The target is a bacterial DUF4186 domain-containing protein.

Target sequence: MSTDWNAEEELKPLKLKCTSTDCKNDLHCFLQKQTRKMKPVNQFGNCRQCGAELVDWERVHKRDINDAKHTFEALKHEKFRHDYWHREIDQNALDHALRKGQIELRKAATHRIRKYVGEVHEMPDGKKRPYRDGQQTPYSGNSIFYAQHATACCCRKCIEYWHNIPQGRDLTNDEIAYLTDLVMLYIEEKLPNLTDQAQKVPRKSRQSPKSSSTEDKGGKSFDGN

Starting minibinder sequence: QTAGEVKVPEKEMEALAKRFLDNPEIAEKVLNGFIDPDDKLGWLTVEDAERLFDLIAKERRRQ

Backbone model:
Amino acid sequence: MSTDWNAEEELKPLKLKCTSTDCKNDLHCFLQKQTRKMKPVNQFGNCRQCGAELVDWERVHKRDINDAKHTFEALKHEKFRHDYWHREIDQNALDHALRKGQIELRKAATHRIRKYVGEVHEMPDGKKRPYRDGQQTPYSGNSIFYAQHATACCCRKCIEYWHNIPQGRDLTNDEIAYLTDLVMLYIEEKLPNLTDQAQKVPRKSRQSPKSSSTEDKGGKSFDGN
Amino acid sequence: QTAGEVKVPEKEMEALAKRFLDNPEIAEKVLNGFIDPDDKLGWLTVEDAERLFDLIAKERRRQ
């Protein structure tokens, strides 16, 4: 069975806000406030709460994958990203990664970024947005979700201010490749023992026989649900 | 099971689609583009995950 999804708790996008801060502990949010009286030229800047200047935006916005370590240290200055860098990856997310292996996991990450984050559609108001604009990435249950939140690849607003990639259009292939590389670098750091090839993990949704003939690392016989 | 490049048979695809549709909350999250069908399974290729999405959408419209 696929009870690996706790939908009412883990998929509620409003429980965890990317704009949370804890400036006393040097955890910030760099998304600029937009009000009727203030329409900043850029959506990025100093901490929205305390004004701390901690991010070299020109450098981060170059999107240089060989400089990803710098970008990751900058991301960790945001409370939301810092929490994701230190959060334990749940067992369902680990099992999914093991079933995929690194090679297929990269393909899955590319597919998710392209289809679920990168594609926009013209809405009745004439603006182009993803179908689930503002709620594009679940919070747990898949290592790619953790990576997307930690690296600001989780929604078009985050991608815009962290990676200097505008909303309102499809991501280009180069943009998808860069974001995918960030996601996979996070996964390599958090799951350093993940092999290139898929590993057998027991599927719990099938209840097929847990006989010795089906035992590969596993308790048994399900398809994942 | 492990992810691979072996194409999933059509009958297995149909069975997977029915399993998703039997859980309306999960089916809606798939159809609304919140999750991919393989986010839950872990063994589909990207191509087969797209096939499954299309089949879920098709079967939903028949209801």
């Amino acid at each position: 069975m696929s009870t690996d999804w706790n939908a009412e708790e883990e998929l509620k996008p409003l429980k965890l806000k990317c704009t949370s801060t804890d400036c006393k502990n040097d955890l910030h949010c760099f998304l600029q406030k937009q009000t009727r009286k203030m329409k900043p030229v850029n959506q990025f800047g100093n901490c929205r709460q305390c004004g701390a200047e901690l991010v070299d935006w020109e450098r981060v916005h170059k999107r240089d994958i060989n400089d990803a370590k710098h970008t990751f240290e900058a991301l960790k200055h945001e409370k939301f990203r810092h929490d994701y860098w230190h959060r334990e990856i749940d067992q369902n997310a680990l099992d999914h990664a093991l079933r995929k292996g690194q090679i297929e996991l990269r393909k899955a990450a590319t597919h998710r970024i392209r289809k679920y984050v990168g594609e926009v559609h013209e809405m009745p108001d004439g603006k182009k947005r993803p179908y689930r604009d503002g709620q594009q990435t679940p919070y747990s249950g898949n290592s790619i979700f953790y990576a997307q939140h930690a690296t600001a690849c989780c929604c078009r607003k985050c991608i815009e201010y962290w990676h200097n990639i505008p909303q309102g259009r499809d991501l280009t292939n180069d943009e998808i490749a860069y974001l995918t590389d960030l996601v996979m670098l996070y996964i390599e750091e958090k799951l350093p023992n993940l092999t290139d090839q898929a590993q057998k993990v027991p599927r719990k949704s099938r209840q097929s026989p847990k006989s010795s003939s089906t035992e590969d690392k596993g308790g048994k016989s399900f398809d994942g649900n | 099971q492990t992810a691979g490049e072996v194409k999933v048979p059509e009958k297995e695809m149909e069975a997977l689609a029915k399993r998703f549709l039997d859980n309306p909350e999960i089916a809606e999250k798939v159809l609304n583009g919140f999750i991919d069908p393989d986010d839950k399974l872990g063994w589909l290729t990207v191509e087969d995950a797209e096939r499954l999405f299309d089949l879920i959408a098709k079967e939903r419209r028949r209801q």

All structures and outcomes here are computed predictions, and none has been checked by experiment.

## Trial 1: positions 32 and 35

The binder takes two mutations: asparagine 32 to valine in helix 2, and isoleucine 35 to phenylalanine in the following loop. The starting design, which serves as the first template, has no reliable placement on the target, so neither original residue has known partners.

With both introduced, predicted affinity falls. The variant also lacks a reliable placement, leaving no contacts to explain the drop.

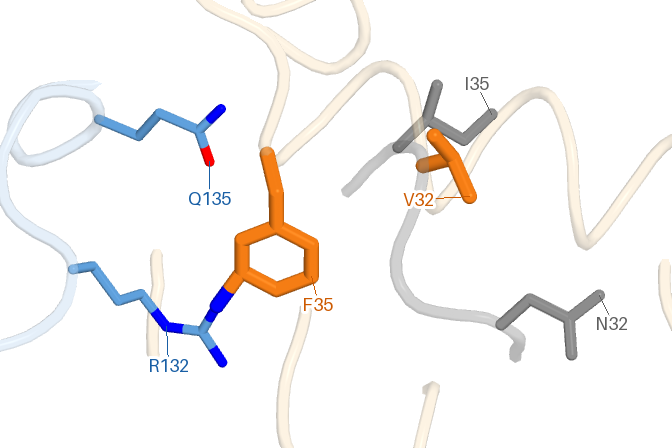
Asparagine 32 to valine and isoleucine 35 to phenylalanine near target Arg132 and Gln135, with old side chains in gray, new ones in orange and target residues in blue. Throughout, dashed lines are the polar contacts of just the one model drawn; the discussion ignores those that don't recur across predictions.

## Trial 2: position 53

The mutation is phenylalanine 53 to leucine in binder helix 3, where the aromatic ring has no assignable contacts.

Introducing the smaller leucine decreases predicted affinity. The binding mode remains uncertain, so the cause is unclear, and the template keeps Phe53.

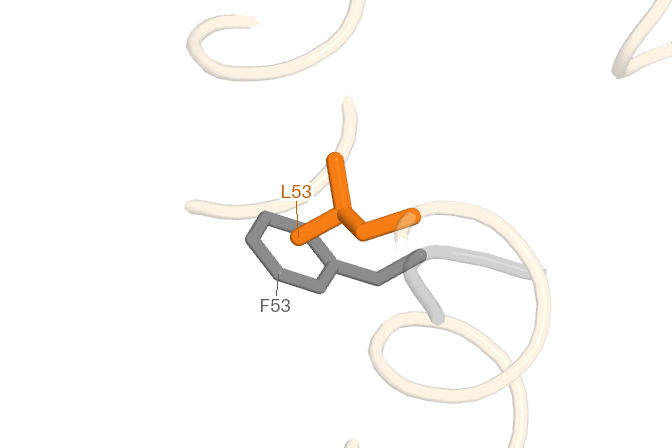
Phenylalanine 53 to leucine, with no target residue near enough to be drawn.

## Trial 3: position 38

Aspartate 38 to threonine removes a negative charge from the binder's loop, at a residue whose partners are unknown.

Judged against the template, the mutation makes little difference to predicted binding. Thr38 does hydrogen bond to target Lys100, but that brings no clear benefit, and it is not kept.

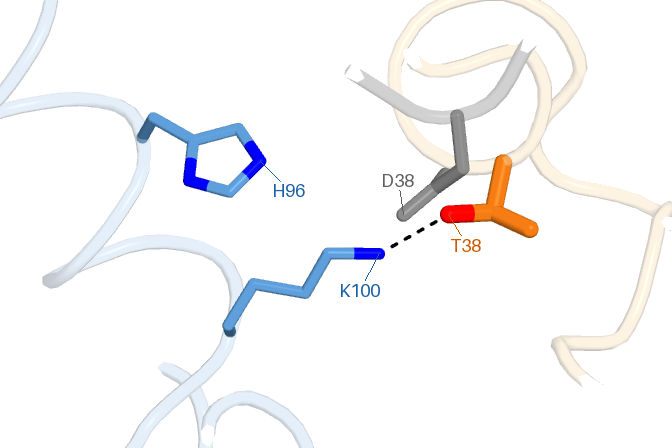
Aspartate 38 to threonine beside target His96 and Lys100.

## Trial 4: position 40

Lysine 40 to asparagine puts a short, neutral amide in the loop. The lysine has no established contacts in this template.

The prediction is that binding is probably weakened. With neither design docked convincingly, there is no structural explanation, and Lys40 stays.

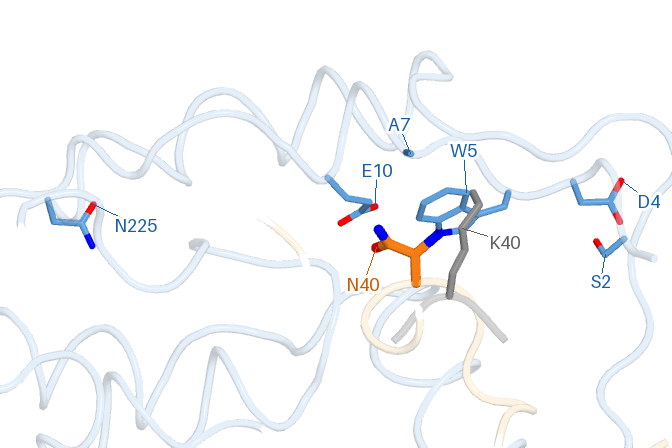
Lysine 40 to asparagine near target Asp4, Trp5 and Ala7.

## Trial 5: positions 5 and 33

Glutamate 5 to aspartate is paired with glycine 33 to aspartate. Both are binder loop positions with no known partners.

The model points to impaired binding. The variant finds no dependable pose, and the effects of the two mutations cannot be separated. Neither is kept.

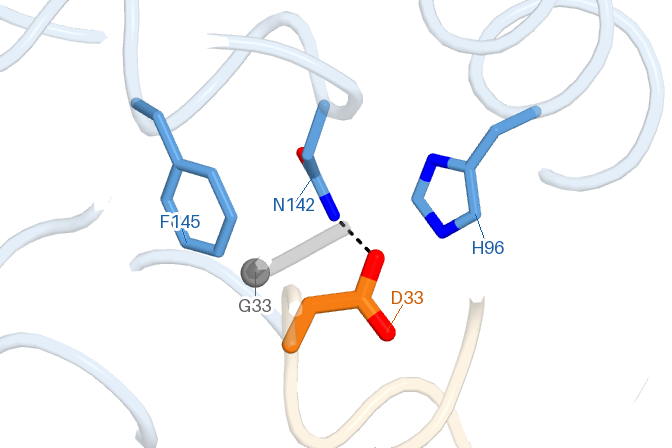
Glycine 33 to aspartate near target His96, Asn142 and Phe145, with the earlier binder overlaid on the variant's pose.

## Trial 6: positions 27 and 38

This trial combines alanine 27 to leucine in helix 2 with aspartate 38 to glutamate in the loop. Neither original residue has assignable contacts.

With the pair introduced, predicted affinity rises, and this design becomes the template. It has a defined pose, in which Glu38 forms a salt bridge with target Lys100 and a backbone hydrogen bond to target His96. Glutamate plausibly supplies both the reach that aspartate lacks and the charge that threonine lacks. Leu27 makes no consistent contact with the target, but it could support the binder's fold, so the credit cannot be divided.

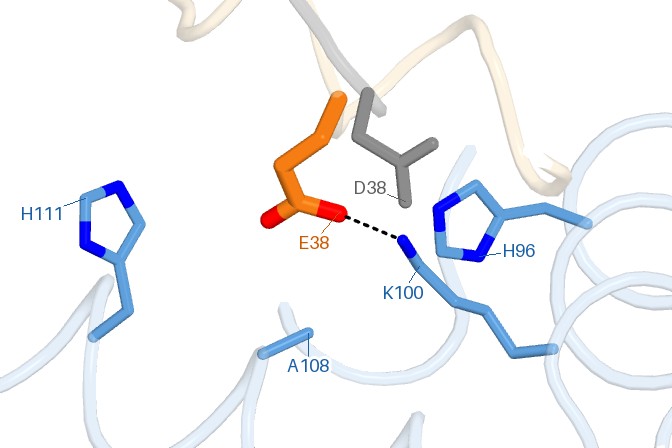
Aspartate 38 to glutamate among target His96, Lys100, Ala108 and His111.

## Trial 7: positions 40 and 53

The mutations are lysine 40 to serine and phenylalanine 53 to glutamine. In the template, Lys40 rests against target Trp5, while Phe53 grazes target Lys115.

Introducing them sharply decreases predicted affinity, and the defined pose disappears. Serine may be too short to cover the tryptophan ring, and glutamine offers less nonpolar surface than phenylalanine. Either could be responsible, and the earlier single mutations at both positions also lean toward the original residues. The template stands.

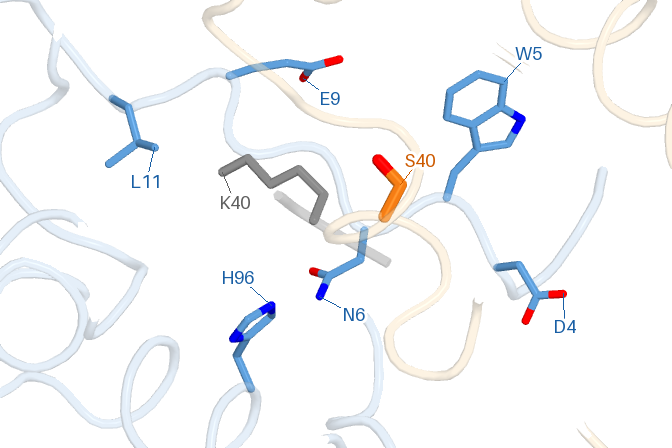
Lysine 40 to serine near target Asp4, Trp5 and Asn6.

## Trial 8: positions 19 and 39

Arginine 19 to glutamine in helix 1 accompanies aspartate 39 to threonine in the loop. Arg19 lies against target Thr3 and hydrogen bonds to it. Asp39 forms a salt bridge with target Arg112, makes backbone hydrogen bonds to target His96 and Asn142, and sits against target Phe145.

Judged against the template, the pair greatly diminishes predicted binding and is dropped. No reliable pose remains. Losing the carboxylate beside Arg112 is a plausible cause, although the loss of Arg19 may also matter.

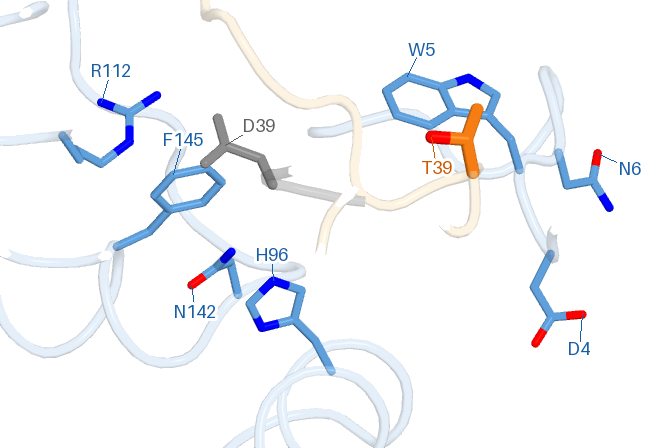
Aspartate 39 to threonine, overlaid on the template's pose, near target His96, Arg112, Asn142 and Phe145.

## Trial 9: position 37

Proline 37 to valine falls between the acidic loop residues Asp36 and Glu38. The proline only brushes target Trp5.

Predicted binding is greatly improved, and the variant becomes the template. Val37 itself makes only slight contact, with target Tyr116, but the binder repositions. Asp36 gives up its salt bridge to target Lys115 and its hydrogen bond to Tyr116, and pairs with target Arg112 instead. Asp39 gains a hydrogen bond to target Asn142, and Val46 a backbone hydrogen bond to target Glu104, while Glu38 loses its backbone bond to target His96.

Proline restricts the backbone and has no amide hydrogen. Removing it likely lets the loop present its neighboring residues in a more suitable arrangement.

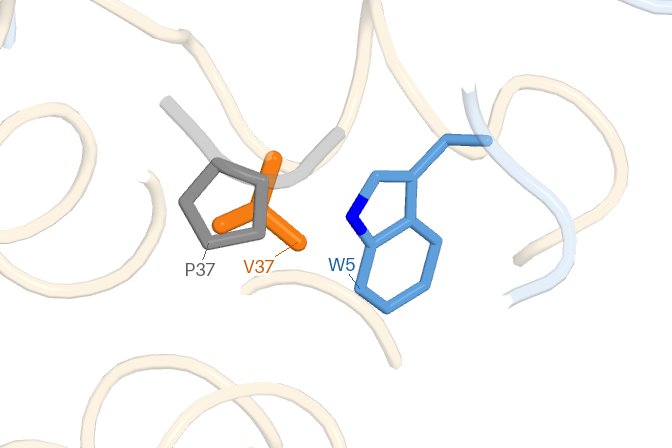
Proline 37 to valine, shown with target Trp5.

## Trial 10: positions 5 and 20

Glutamate 5 to aspartate returns, now with phenylalanine 20 to leucine in helix 1. Binder Glu5 sits near the like-charged target Glu104, and Phe20 leans on target Trp5.

The model indicates impaired binding, so neither is kept. Asp5 lies against target Lys100 and forms a salt bridge with it, and Leu20 still meets the tryptophan. In the shifted pose, Val37 gains a backbone hydrogen bond to target Tyr116 and Trp43 reaches target Met1. However, Asp36 loses its hydrogen bond to target His111, and binder Glu47 approaches Glu104. These costs may outweigh the new salt bridge.

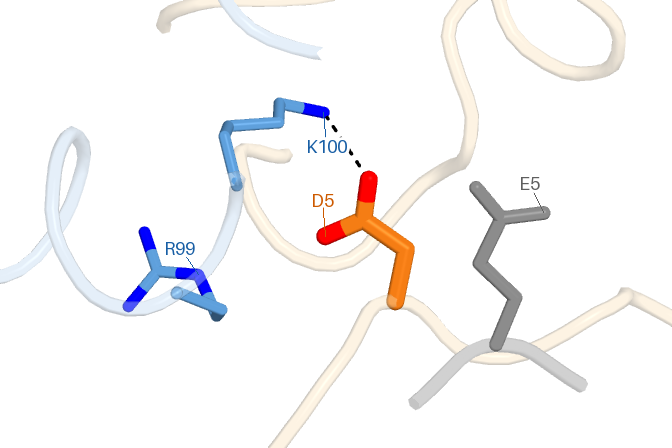
Glutamate 5 to aspartate near target Arg99 and Lys100, with the earlier binder overlaid on the variant's pose.

## Trial 11: positions 25 and 36

The mutations are glutamate 25 to tyrosine in helix 2 and aspartate 36 to valine. Glu25 just reaches target Ala7. Asp36 engages the target more fully, with a hydrogen bond to His111, a salt bridge to Arg112 and contact with Tyr116.

With both introduced, predicted affinity falls steeply and the pose becomes unreliable. Valine cannot replace the carboxylate's polar interactions, which makes it the likelier cause, though Tyr25 is not tested alone. The template is unchanged.

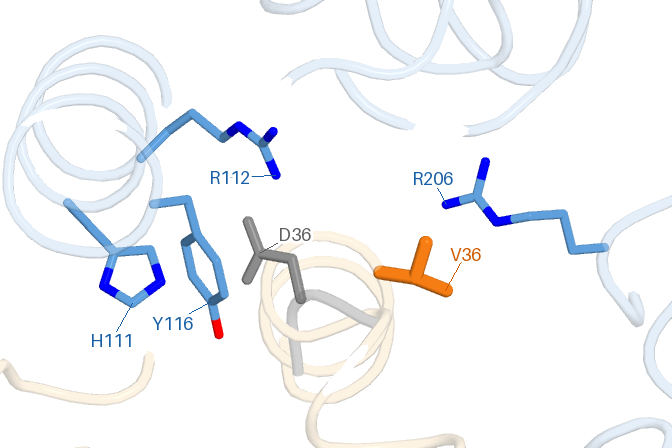
Aspartate 36 to valine, overlaid on the template's pose, near target His111, Arg112 and Tyr116.

## Trial 12: positions 36 and 46

Aspartate 36 to serine is combined with valine 46 to isoleucine in helix 3. Asp36 has the partners just described. Val46 nestles against Lys107, Ala108 and His111 on a target helix, and makes a backbone hydrogen bond to target Glu104.

Introducing the pair greatly decreases predicted affinity, leaving no credible pose, and both are discarded. Serine, like valine before it, lacks the charge to pair with Arg112. Isoleucine may also crowd a snug site, but this trial cannot distinguish the two explanations.

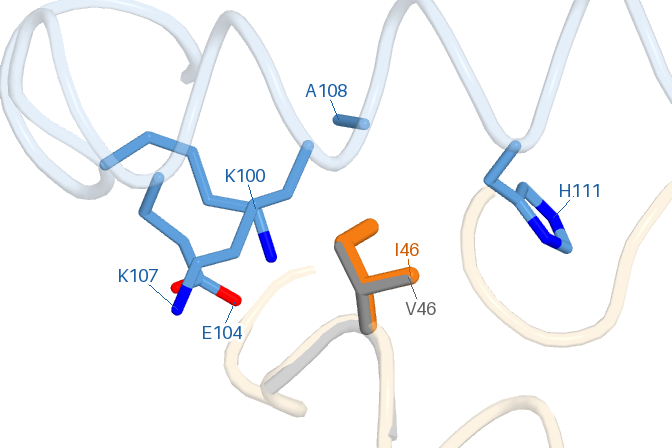
Valine 46 to isoleucine, overlaid on the template's pose, near target Glu104, Lys107, Ala108 and His111.

## Trial 13: position 57

Alanine 57 to glutamate adds a charge to helix 3, where the alanine has no persistent contact with the target.

Judged against the template, predicted binding is essentially unchanged. The pose moves, but Glu57 finds no lasting partner either, consistent with a position outside the interface. Ala57 stays.

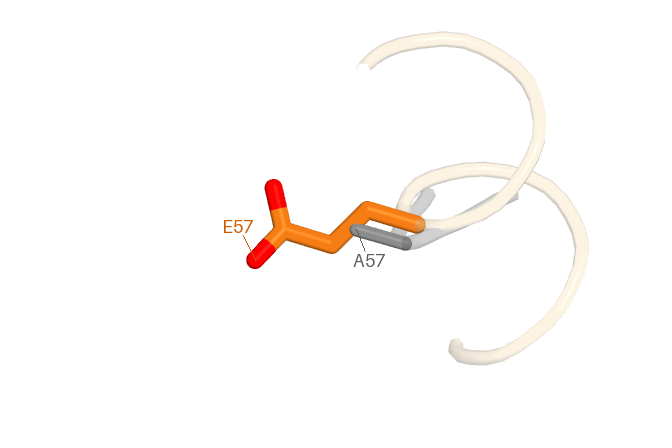
Alanine 57 to glutamate, with no target residue within drawing range.

## Trial 14: positions 43 and 44

Tryptophan 43 to tyrosine and leucine 44 to glutamate alter adjacent loop residues. Trp43 lies against target Arg203, and Leu44 makes a backbone hydrogen bond to target Lys100.

Predicted binding is severely weakened, and the variant, which has no trustworthy pose, is set aside. Glutamate could in principle make the same backbone bond, so the smaller ring or the new charge may instead disturb the nonpolar packing that shapes this loop.

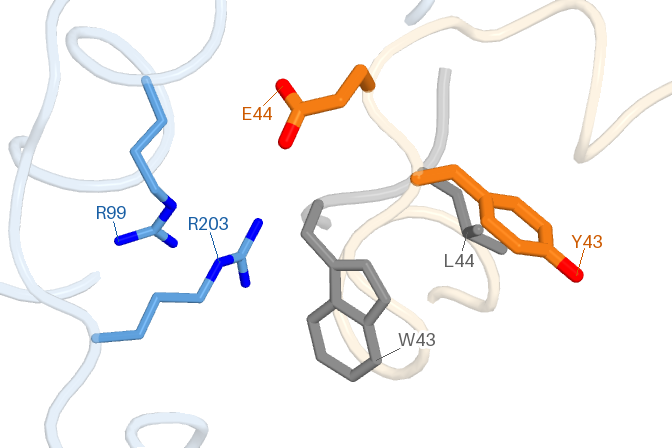
Tryptophan 43 to tyrosine and leucine 44 to glutamate near target Arg99 and Arg203.

## Trial 15: positions 25 and 41

Glutamate 25 to aspartate is paired with leucine 41 to phenylalanine. Glu25 skims target Ala7, and Leu41, in the loop, presses on target Trp5.

The model gives impaired binding, and the template stands. Asp25 has no regular target contact, while Phe41 still meets Trp5. As in trial 10, the binder shifts, gaining the Val37 backbone bond to target Tyr116 and losing the Asp36 bond to target His111. That recurring exchange looks unfavorable, and may follow from altered packing around the tryptophan.

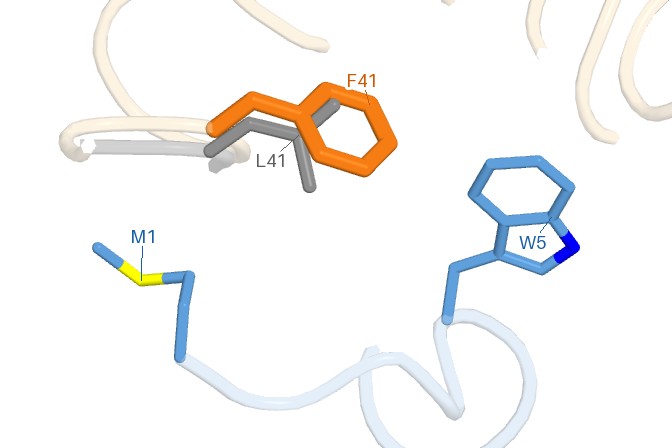
Leucine 41 to phenylalanine beside target Met1 and Trp5.

## Trial 16: positions 34 and 60

The mutations are phenylalanine 34 to tyrosine in the loop and arginine 60 to alanine in helix 3. Phe34 rests on target Arg132, whereas Arg60 has no stable target partner.

With both introduced, predicted affinity rises, giving a new template. Tyr34 keeps the contact with Arg132 and adds a hydrogen bond to target Asp133, as its hydroxyl allows. The pose adjusts so that Leu31 meets target Pro124, Asn32 forms a backbone-to-backbone hydrogen bond with Arg132, and Asp36 regains its bond to target Tyr116. Ala60 stays clear of the interface. Tyrosine is the more obvious explanation, but an indirect contribution from alanine cannot be excluded.

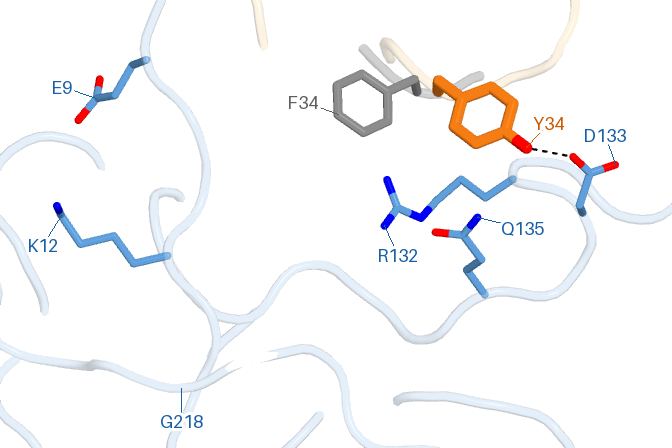
Phenylalanine 34 to tyrosine near target Arg132, Asp133 and Gln135.

## Trial 17: position 38

Glutamate 38 to arginine reverses a loop charge. Glu38 now hydrogen bonds to target His96, lies against target Lys100 and His111, and forms a salt bridge with Lys100.

Introducing arginine drastically decreases predicted affinity, and the binder no longer docks reliably. It likely replaces attraction to Lys100 with repulsion, in keeping with a site that prefers a long acidic side chain. Glu38 stays.

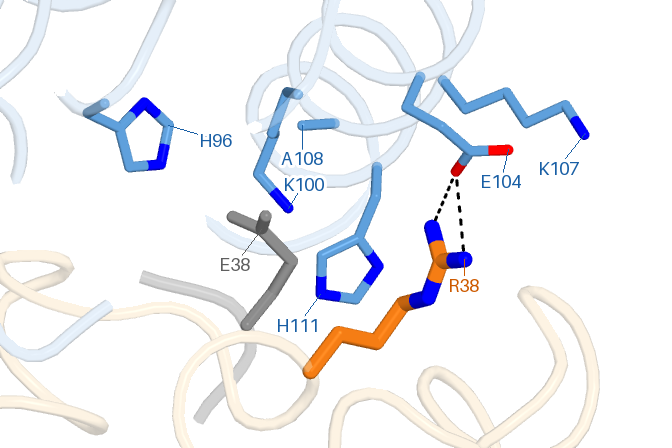
Glutamate 38 to arginine near target His96, Lys100, Glu104 and His111.

## The resulting design

The best design is the template from trial 16. It carries alanine 27 to leucine, phenylalanine 34 to tyrosine, proline 37 to valine, aspartate 38 to glutamate and arginine 60 to alanine. Its interface is modelled with confidence, and it is predicted to bind far better than the starting design.

Final sequence: QTAGEVKVPEKEMEALAKRFLDNPEILEKVLNGYIDVEDKLGWLTVEDAERLFDLIAKEARRQ

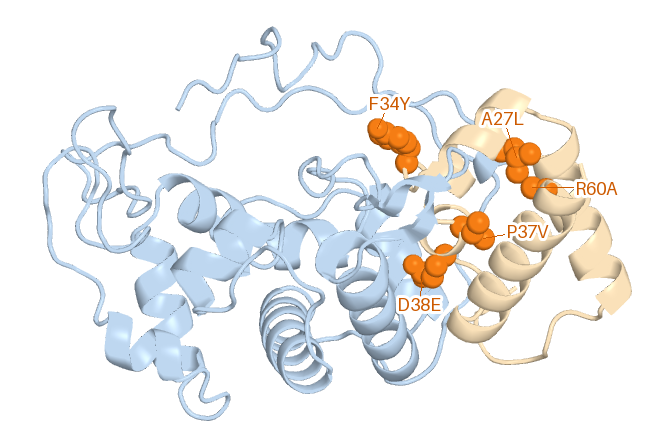
The final complex, with the target in pale blue, the binder in pale orange and side chains that differ from the start as orange spheres.

## What this target wants

The predictions favor an acidic binder loop facing the target's basic helices. Glu38 has the clearest support, pairing with target Lys100. Asp36 hydrogen bonds to target His111 and Tyr116, while Asp39 bonds to target Asn142 and lies on Phe145, though both aspartates are tested only in double mutants. Valine is strongly preferred to proline at position 37, apparently for the freedom it gives the backbone.

Around that loop, the predictions favor keeping Arg19, Phe20, Lys40 and Leu41, whose nonpolar surfaces gather on target Trp5. Tyr34 supplies a ring for target Arg132 and a hydroxyl for Asp133, while binder Leu31 and Asn32 cover target Pro124. The backbone at Gly42 and Leu44 holds target Lys100. Binder helix 3 contributes a compact Val46 against target Ala108 and its neighbors, Glu50 bonded to target His111, and an aromatic Phe53 against target Lys115.

The models argue most clearly against a positive charge at 38 and proline at 37. Paired mutations also caution against neutralizing 36 or 39, shortening 40, enlarging 46, replacing Trp43 and Leu44 together, or resizing the side chains around target Trp5. An added salt bridge or hydrogen bond is favored only when the rest of the interface accommodates it.